The site on this target, a cyclo-malto-dextrinase C-terminal domain-containing protein from Bacteroidota, consists largely of β-strands in which nonpolar side chains lie among charged ones. A binder has to displace water from the greasy groups without leaving buried charges or backbone polar groups unpaired.

Target sequence: MKHYVLQKGVYVYERYLDNKNILVFMNGTSNDVEINLDRYAESIKNRQSGKDVISGRTVSLDNTLKLSPKEILILE

The starting binder is a nanobody (VHH): QVQLVESGGGLVQPGGSLRLSCAASGFTLSNYLMSWVRQAPGEGFEWVSSILRNGLVLDGDSAKGRFTTSRDDAKNTLYLQMSNLQPEDTGVYYCATIHYRNYRNKLYSWGQGTQVTVSS

Co-folded model of the target and the binder:
Amino acid sequence: MKHYVLQKGVYVYERYLDNKNILVFMNGTSNDVEINLDRYAESIKNRQSGKDVISGRTVSLDNTLKLSPKEILILE
Amino acid sequence: QVQLVESGGGLVQPGGSLRLSCAASGFTLSNYLMSWVRQAPGEGFEWVSSILRNGLVLDGDSAKGRFTTSRDDAKNTLYLQMSNLQPEDTGVYYCATIHYRNYRNKLYSWGQGTQVTVSS
């Protein structure tokens, strides 16, 4: 499992379950944030997308990721 | 009316244990992704764990080997069993859920929080 602290209150976690790479993004701030994904671990850069476990929608991981205040996004 | 109420916090010595509860009302919590998050004094929020609708638990670093997340569907209650607590675990613990969709298809609702203080 890998853990990245992007800035105060903004976190990215990587968890490996059943040969699946699960990404968890947490914006713990009261502001919208935009995360530049180009600078993170190679496993995140090698994924072009993930499936939001709540909505089932595909989320792009090839550029930036926008998180609303207090958002917890879990991608499988 | 959706409501989340955390309880079970308190003052505990290092190495101690606490069980936090999150009572949900106005919705059936097993139909939603539920999360524990915490905030240490002067810090941002940290993700502790999540439990998916199918019961699968995803743990963050703070929960590794020490905290167990569970839910009781009959009581509509989420739990965080914490053991081997250390001063770094001090903070306010919140439960949270997604219960509406808006422009980004998500609306998070958080409880008021319960204070955990780990001090000798």

Numbering runs sequentially along each chain and follows no antibody scheme. All structures, and whether each change helps or harms binding, are computational predictions that no experiment has checked. Each trial mutates the incumbent, the best design so far.

## Trial 1: Ser35Lys

Ser35 sits in CDR1, and its contacts are unknown because the starting design cannot be placed reliably on the target. Ser35Lys is computed to be unfavorable. The mutant's placement is also uncertain, so no structural explanation is available.

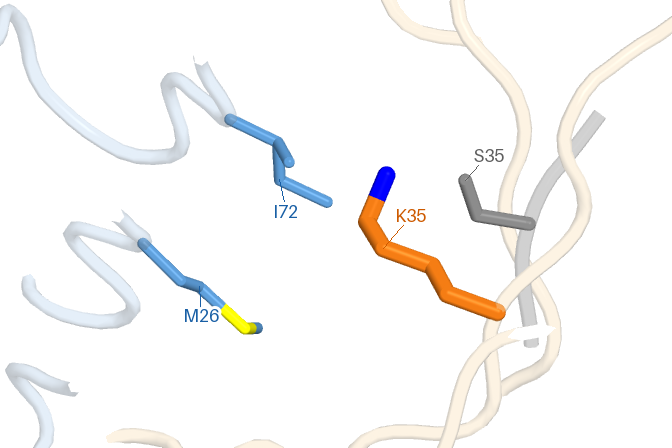
Ser35Lys near target Met26 and Ile72, with the old side chain gray, the new one orange and target residues blue. Only one of the repeated predictions is pictured each time, with dashes for its possible hydrogen bonds; the discussion ignores those that don't recur across predictions.

## Trial 2: Leu52Tyr and Leu58Lys

Leu52Tyr and Leu58Lys replace two CDR2 leucines whose partners are likewise unknown. The pair gives a poorer predicted binder. There is still no dependable pose, and neither mutation can be blamed individually.

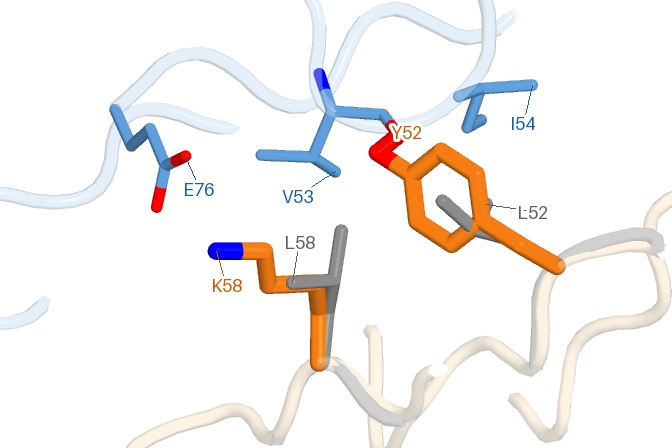
Leu52Tyr and Leu58Lys with target Val53, Ile54 and Glu76, the old binder overlaid on the new pose.

## Trial 3: Asn105Asp

Asn105Asp puts a negative charge at a CDR3 position with no established contacts. Predicted binding is about the same, and the starting design stays. The aspartate finds no lasting partner on the target.

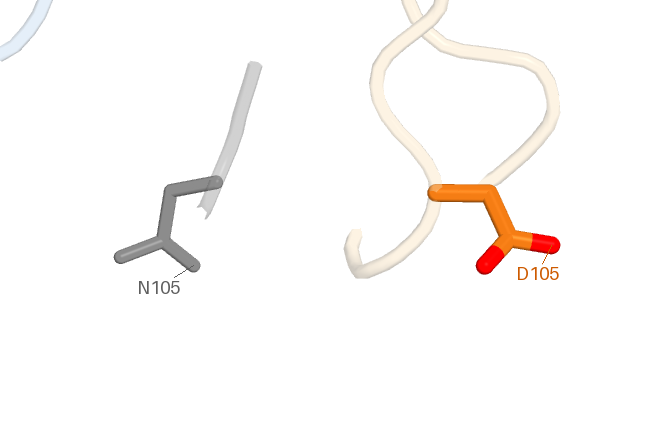
Asn105Asp, the old binder overlaid on the new pose, with no target residue close enough to draw.

## Trial 4: Arg104Gly

Arg104Gly removes a long, positive CDR3 side chain of unknown contacts. The mutant is more likely to bind, by the model, and becomes the incumbent. Gly104 makes no steady target contact, so the benefit may come from greater loop freedom or reduced positive charge.

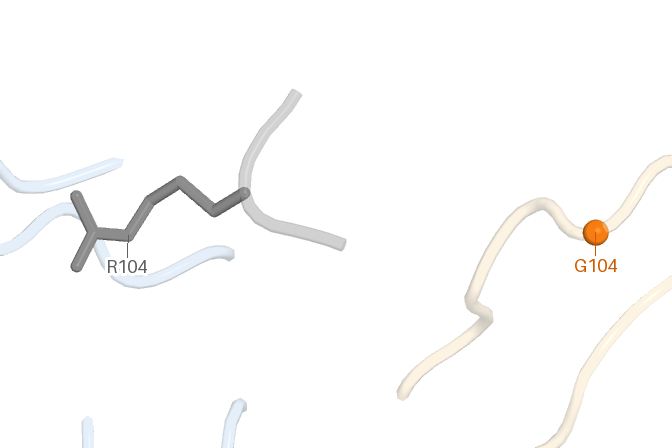
Arg104Gly, the old binder overlaid on the new pose, with no target residue in range.

## Trial 5: Ile98Thr and Tyr100Leu

Ile98Thr and Tyr100Leu alter two CDR3 residues that both rest against target Ile54. Together they are computed to be favorable and are carried forward. Thr98 keeps that packing and hydrogen-bonds to the backbone of target Ile72, while Leu100 loses contact and binder Trp47 leaves target Arg15. Pairing a strand's backbone with a hydroxyl plausibly helps, though the two mutations are not tested separately.

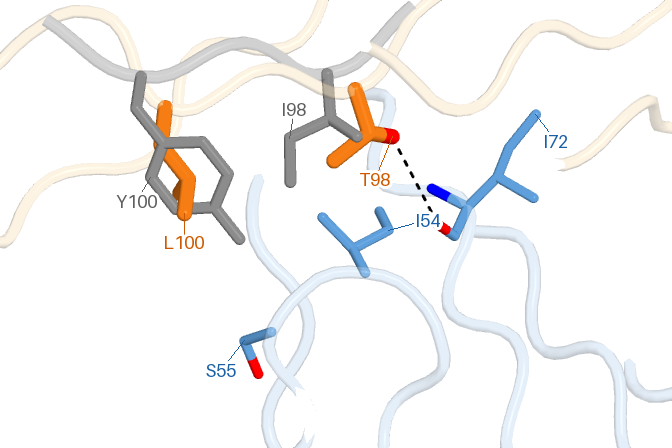
Ile98Thr and Tyr100Leu with target Ile54, Ser55 and Ile72.

## Trial 6: Tyr108His

In CDR3, Tyr108 lies against target Ser68, Lys70 and Glu71 and hydrogen-bonds to that glutamate. Tyr108His is computed to be roughly neutral and is not kept. Histidine holds none of these contacts, and binder Thr98 slips off target Ile54. The contacts do not explain why this costs so little.

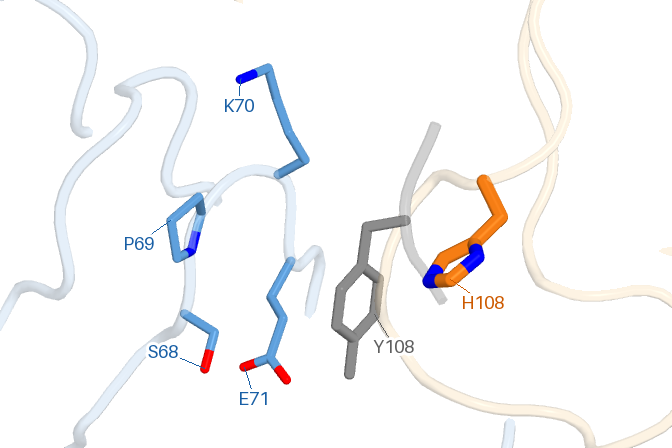
Tyr108His with target Ser68, Pro69, Lys70 and Glu71.

## Trial 7: Ala96Trp

Ala96, at the base of CDR3, only grazes target Ile72. Ala96Trp makes a poorer predicted binder. The complex is no longer modelled reliably, suggesting too little room for an indole ring.

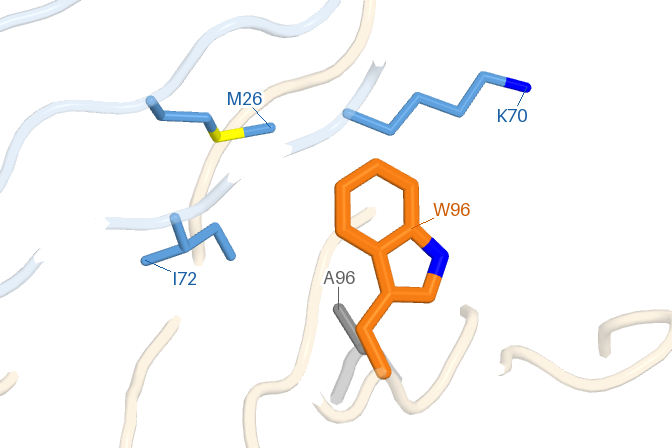
Ala96Trp with target Met26, Lys70 and Ile72.

## Trial 8: Leu33Phe and Ser35Gly

In CDR1, Leu33 packs against target Ile54 and Ile74, and Ser35 just reaches target Ile72. With Leu33Phe and Ser35Gly, the design is far less likely to bind, by the model. No trustworthy pose remains. A rigid ring may fit the isoleucines badly, glycine may loosen the binder's strand, or both.

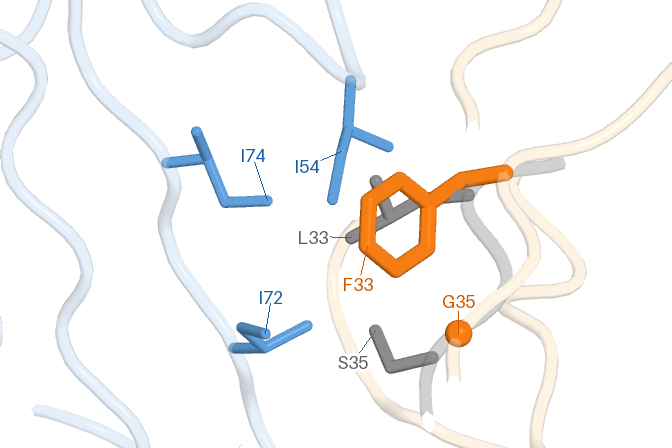
Leu33Phe and Ser35Gly with target Ile54, Ile72 and Ile74.

## Trial 9: Leu56Asn

Leu56 in CDR2 brushes target Leu17. Leu56Asn leaves predicted binding essentially unchanged, and the incumbent stands. Asparagine makes no persistent contact, so the original nonpolar touch probably contributes little.

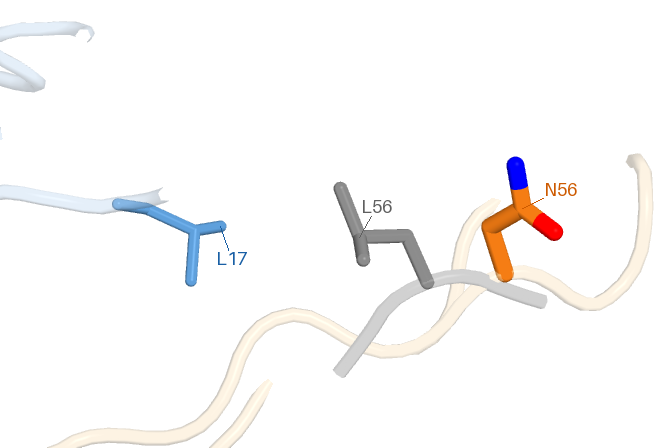
Leu56Asn with target Leu17.

## Trial 10: Leu29Ile and Leu52Tyr

Leu29Ile changes a CDR1 residue with no steady target contact, and Leu52Tyr a CDR2 residue that lightly touches target Val53 and Ile74. The result is a better predicted binder and the new incumbent. Tyr52 packs against both residues and hydrogen-bonds to target Glu76, while binder Trp47 regains target Arg15.

A ring tipped with a hydroxyl suits a nonpolar patch bordered by an acid, although Ile29, still out of contact, could help indirectly. The same tyrosine appears in trial 2, where Leu58Lys or the earlier background may account for the opposite result.

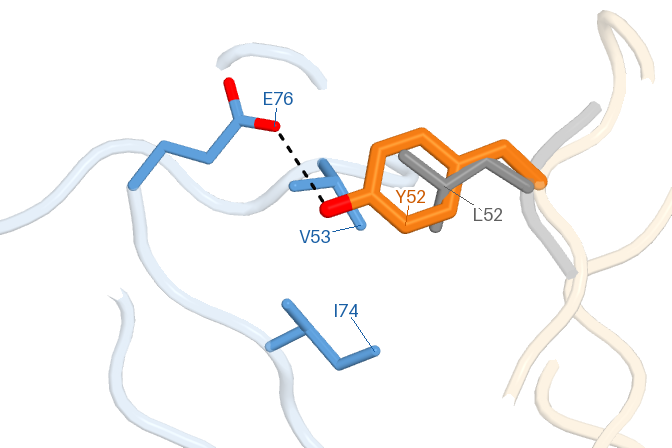
Leu52Tyr with target Val53, Ile74 and Glu76.

## Trial 11: His99Pro

His99 in CDR3 makes marginal contact with target Ile54. His99Pro is computed to be unfavorable. Proline has no steady contact, binder Thr98 loses its packing on target Ile54, and binder Tyr52 its bond to target Glu76. Proline's constrained backbone may distort the loop and shift its neighbors.

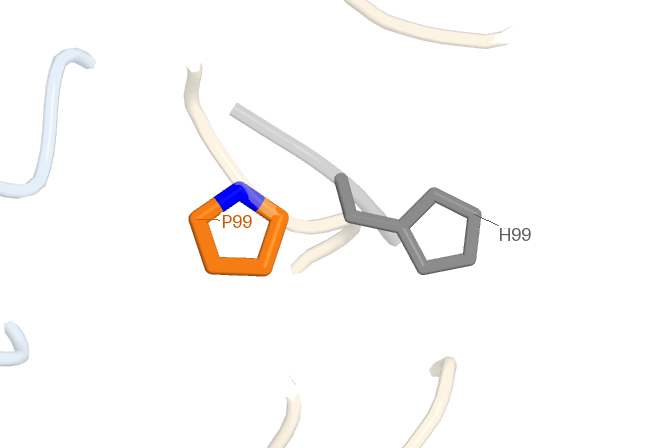
His99Pro, with no target residue near enough to show.

## Trial 12: Leu100Thr

In the current incumbent, CDR3 Leu100 packs against target Ile54 and Ser55. Leu100Thr is about as likely to bind, by the model, and is not adopted. Threonine keeps both contacts, so a smaller, more polar residue seems adequate. Binder Tyr52 loses its bond to target Glu76, suggesting that bond is dispensable.

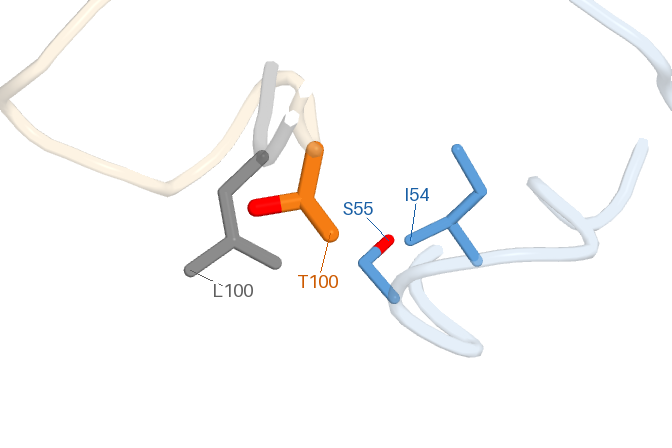
Leu100Thr with target Ile54 and Ser55.

## Trial 13: Ser50Val

Ser50 in CDR2 skims target Ile74. Ser50Val yields a far poorer predicted binder, with no reliable placement. Valine might seem a natural partner for isoleucine, but its branch may crowd the interface, or the serine hydroxyl may support the binder's own structure.

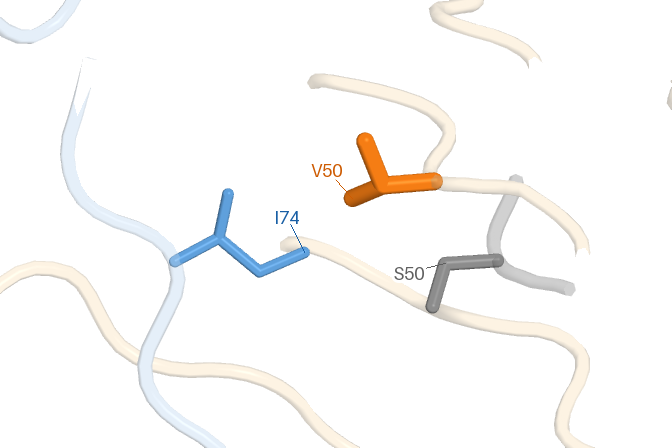
Ser50Val with target Ile74.

## Trial 14: Asp59Gln

Asp59 in CDR2 forms a backbone hydrogen bond with target Arg15. Asp59Gln is computed to be strongly unfavorable. Glutamine only grazes the arginine, binder Leu33 loses target Ile54 and Ile74, and binder Trp47 loses target Met26. New packing by binder Tyr52 and Thr98 does not compensate. The short, negative aspartate may help align the whole interface beside the positive arginine.

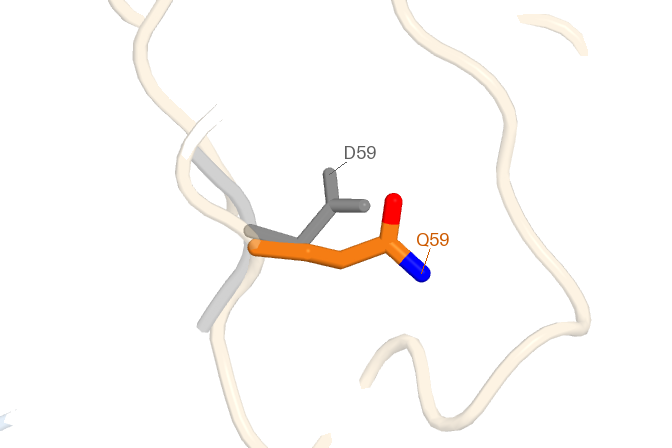
Asp59Gln, with no target residue within drawing range.

## Trial 15: Tyr32Gly

Tyr32 in CDR1 has no stable target contact. Tyr32Gly makes the design more likely to bind, by the model, and is kept. Gly32 lightly touches target Ile54, binder Leu33 gains target Ile72, and binder Lys106 forms a salt bridge with target Glu71, although binder Thr98 loses its Ile54 packing. Removing the ring may let nearby residues settle closer.

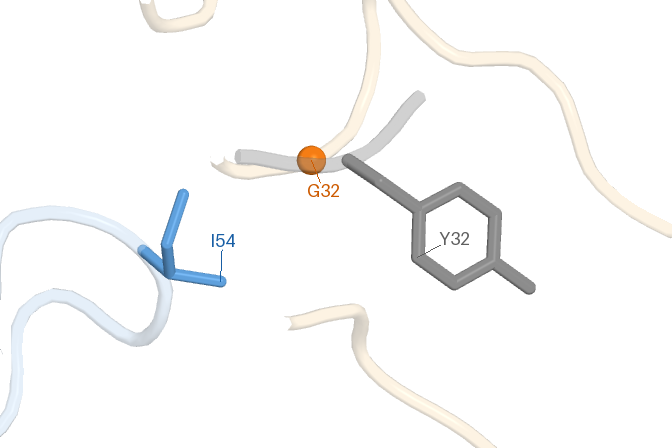
Tyr32Gly with target Ile54.

## Trial 16: Tyr52Trp and Leu58Tyr

In CDR2, Tyr52 contacts target Val53, Ile74 and Glu76, while Leu58 packs against target Ile22 and Ile74. Tyr52Trp with Leu58Tyr is computed to be about neutral, so the incumbent remains. Trp52 moves to target Ile54, and Tyr58 keeps leucine's packing while taking over the hydrogen bond to Glu76. Gains and losses elsewhere may cancel: binder Phe45 adds a backbone bond to target Tyr13, for example, but the Lys106 salt bridge disappears.

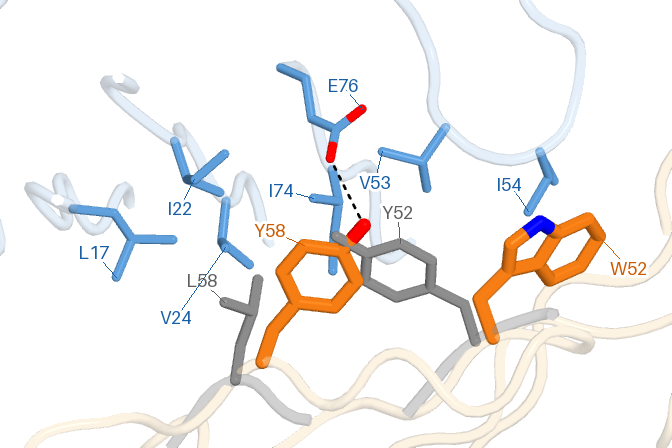
Tyr52Trp and Leu58Tyr with target residues including Ile22, Val53, Ile54, Ile74 and Glu76.

## Trial 17: Leu58Met

Leu58Met changes only the CDR2 residue that spans target Ile22 and Ile74. The mutant is less likely to bind, by the model. Methionine retains Ile22 but loses Ile74. Its flexible, unbranched chain probably covers the pair less well than leucine or tyrosine does.

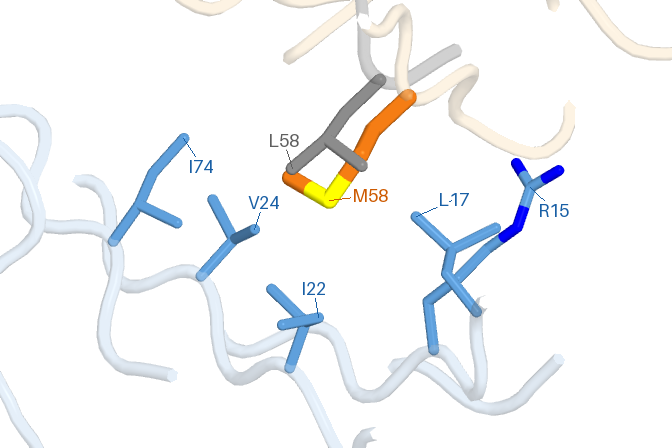
Leu58Met with target Arg15, Leu17, Ile22, Val24 and Ile74.

## Trial 18: Tyr103Asp

Tyr103 in CDR3 has no consistent partner on the target. Tyr103Asp is computed to be favorable and is retained. Aspartate also stays out of contact, but binder Thr98 regains target Ile54. An indirect effect on loop shape or charge is plausible.

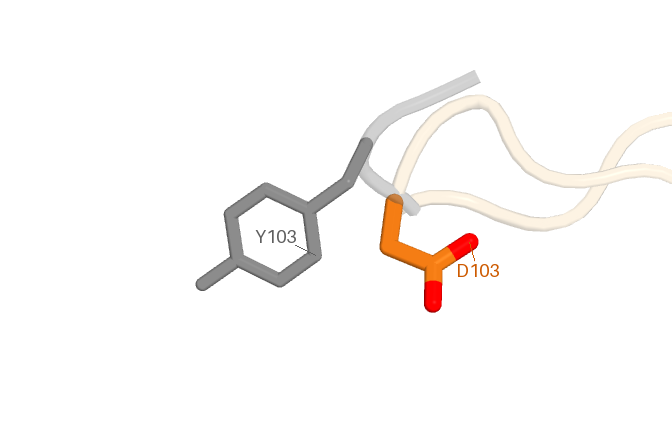
Tyr103Asp, with no target residue close enough to appear.

## What the target wants

The best design comes from trial 18 and is a far better predicted binder than the start, with a confidently modelled interface. It carries Leu29Ile, Tyr32Gly, Leu52Tyr, Ile98Thr, Tyr100Leu, Tyr103Asp and Arg104Gly.

Final sequence: QVQLVESGGGLVQPGGSLRLSCAASGFTISNGLMSWVRQAPGEGFEWVSSIYRNGLVLDGDSAKGRFTTSRDDAKNTLYLQMSNLQPEDTGVYYCATTHLRNDGNKLYSWGQGTQVTVSS

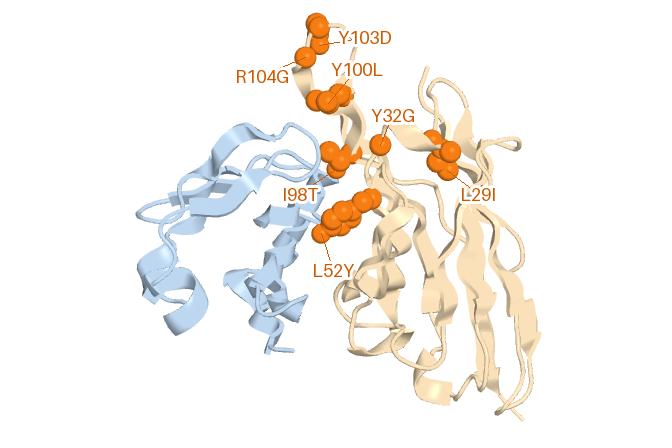
The final complex, with the target pale blue, the binder pale orange and side chains that differ from the start as orange spheres.

The predictions favor well-fitted nonpolar cover over target Ile22, Val53, Ile54 and Ile74, supplied by binder Leu33, Leu58 and an aromatic residue at 52. Binder Thr98 combines packing with a bond to the target backbone. Framework Val37, Phe45, Trp47 and Trp110, never varied here, extend the cover across target Tyr11, Tyr13, Val24 and Met26.

Around this core, the model favors complementary charges: binder Asp59 and Asp61 at target Arg15, and binder Lys106 at target Asp52 and Glu71. It also prefers glycine at binder positions 32 and 104 and aspartate at 103 to the bulky originals. Positions 56, 100 and 108 tolerate the substitutions tried.

The predictions argue against enlarging binder Ser35, Ser50 or Ala96, combining Leu33Phe with Ser35Gly, or placing methionine at 58, glutamine at 59 or proline at 99. A small residue that hardly reaches this target does not necessarily have room to grow.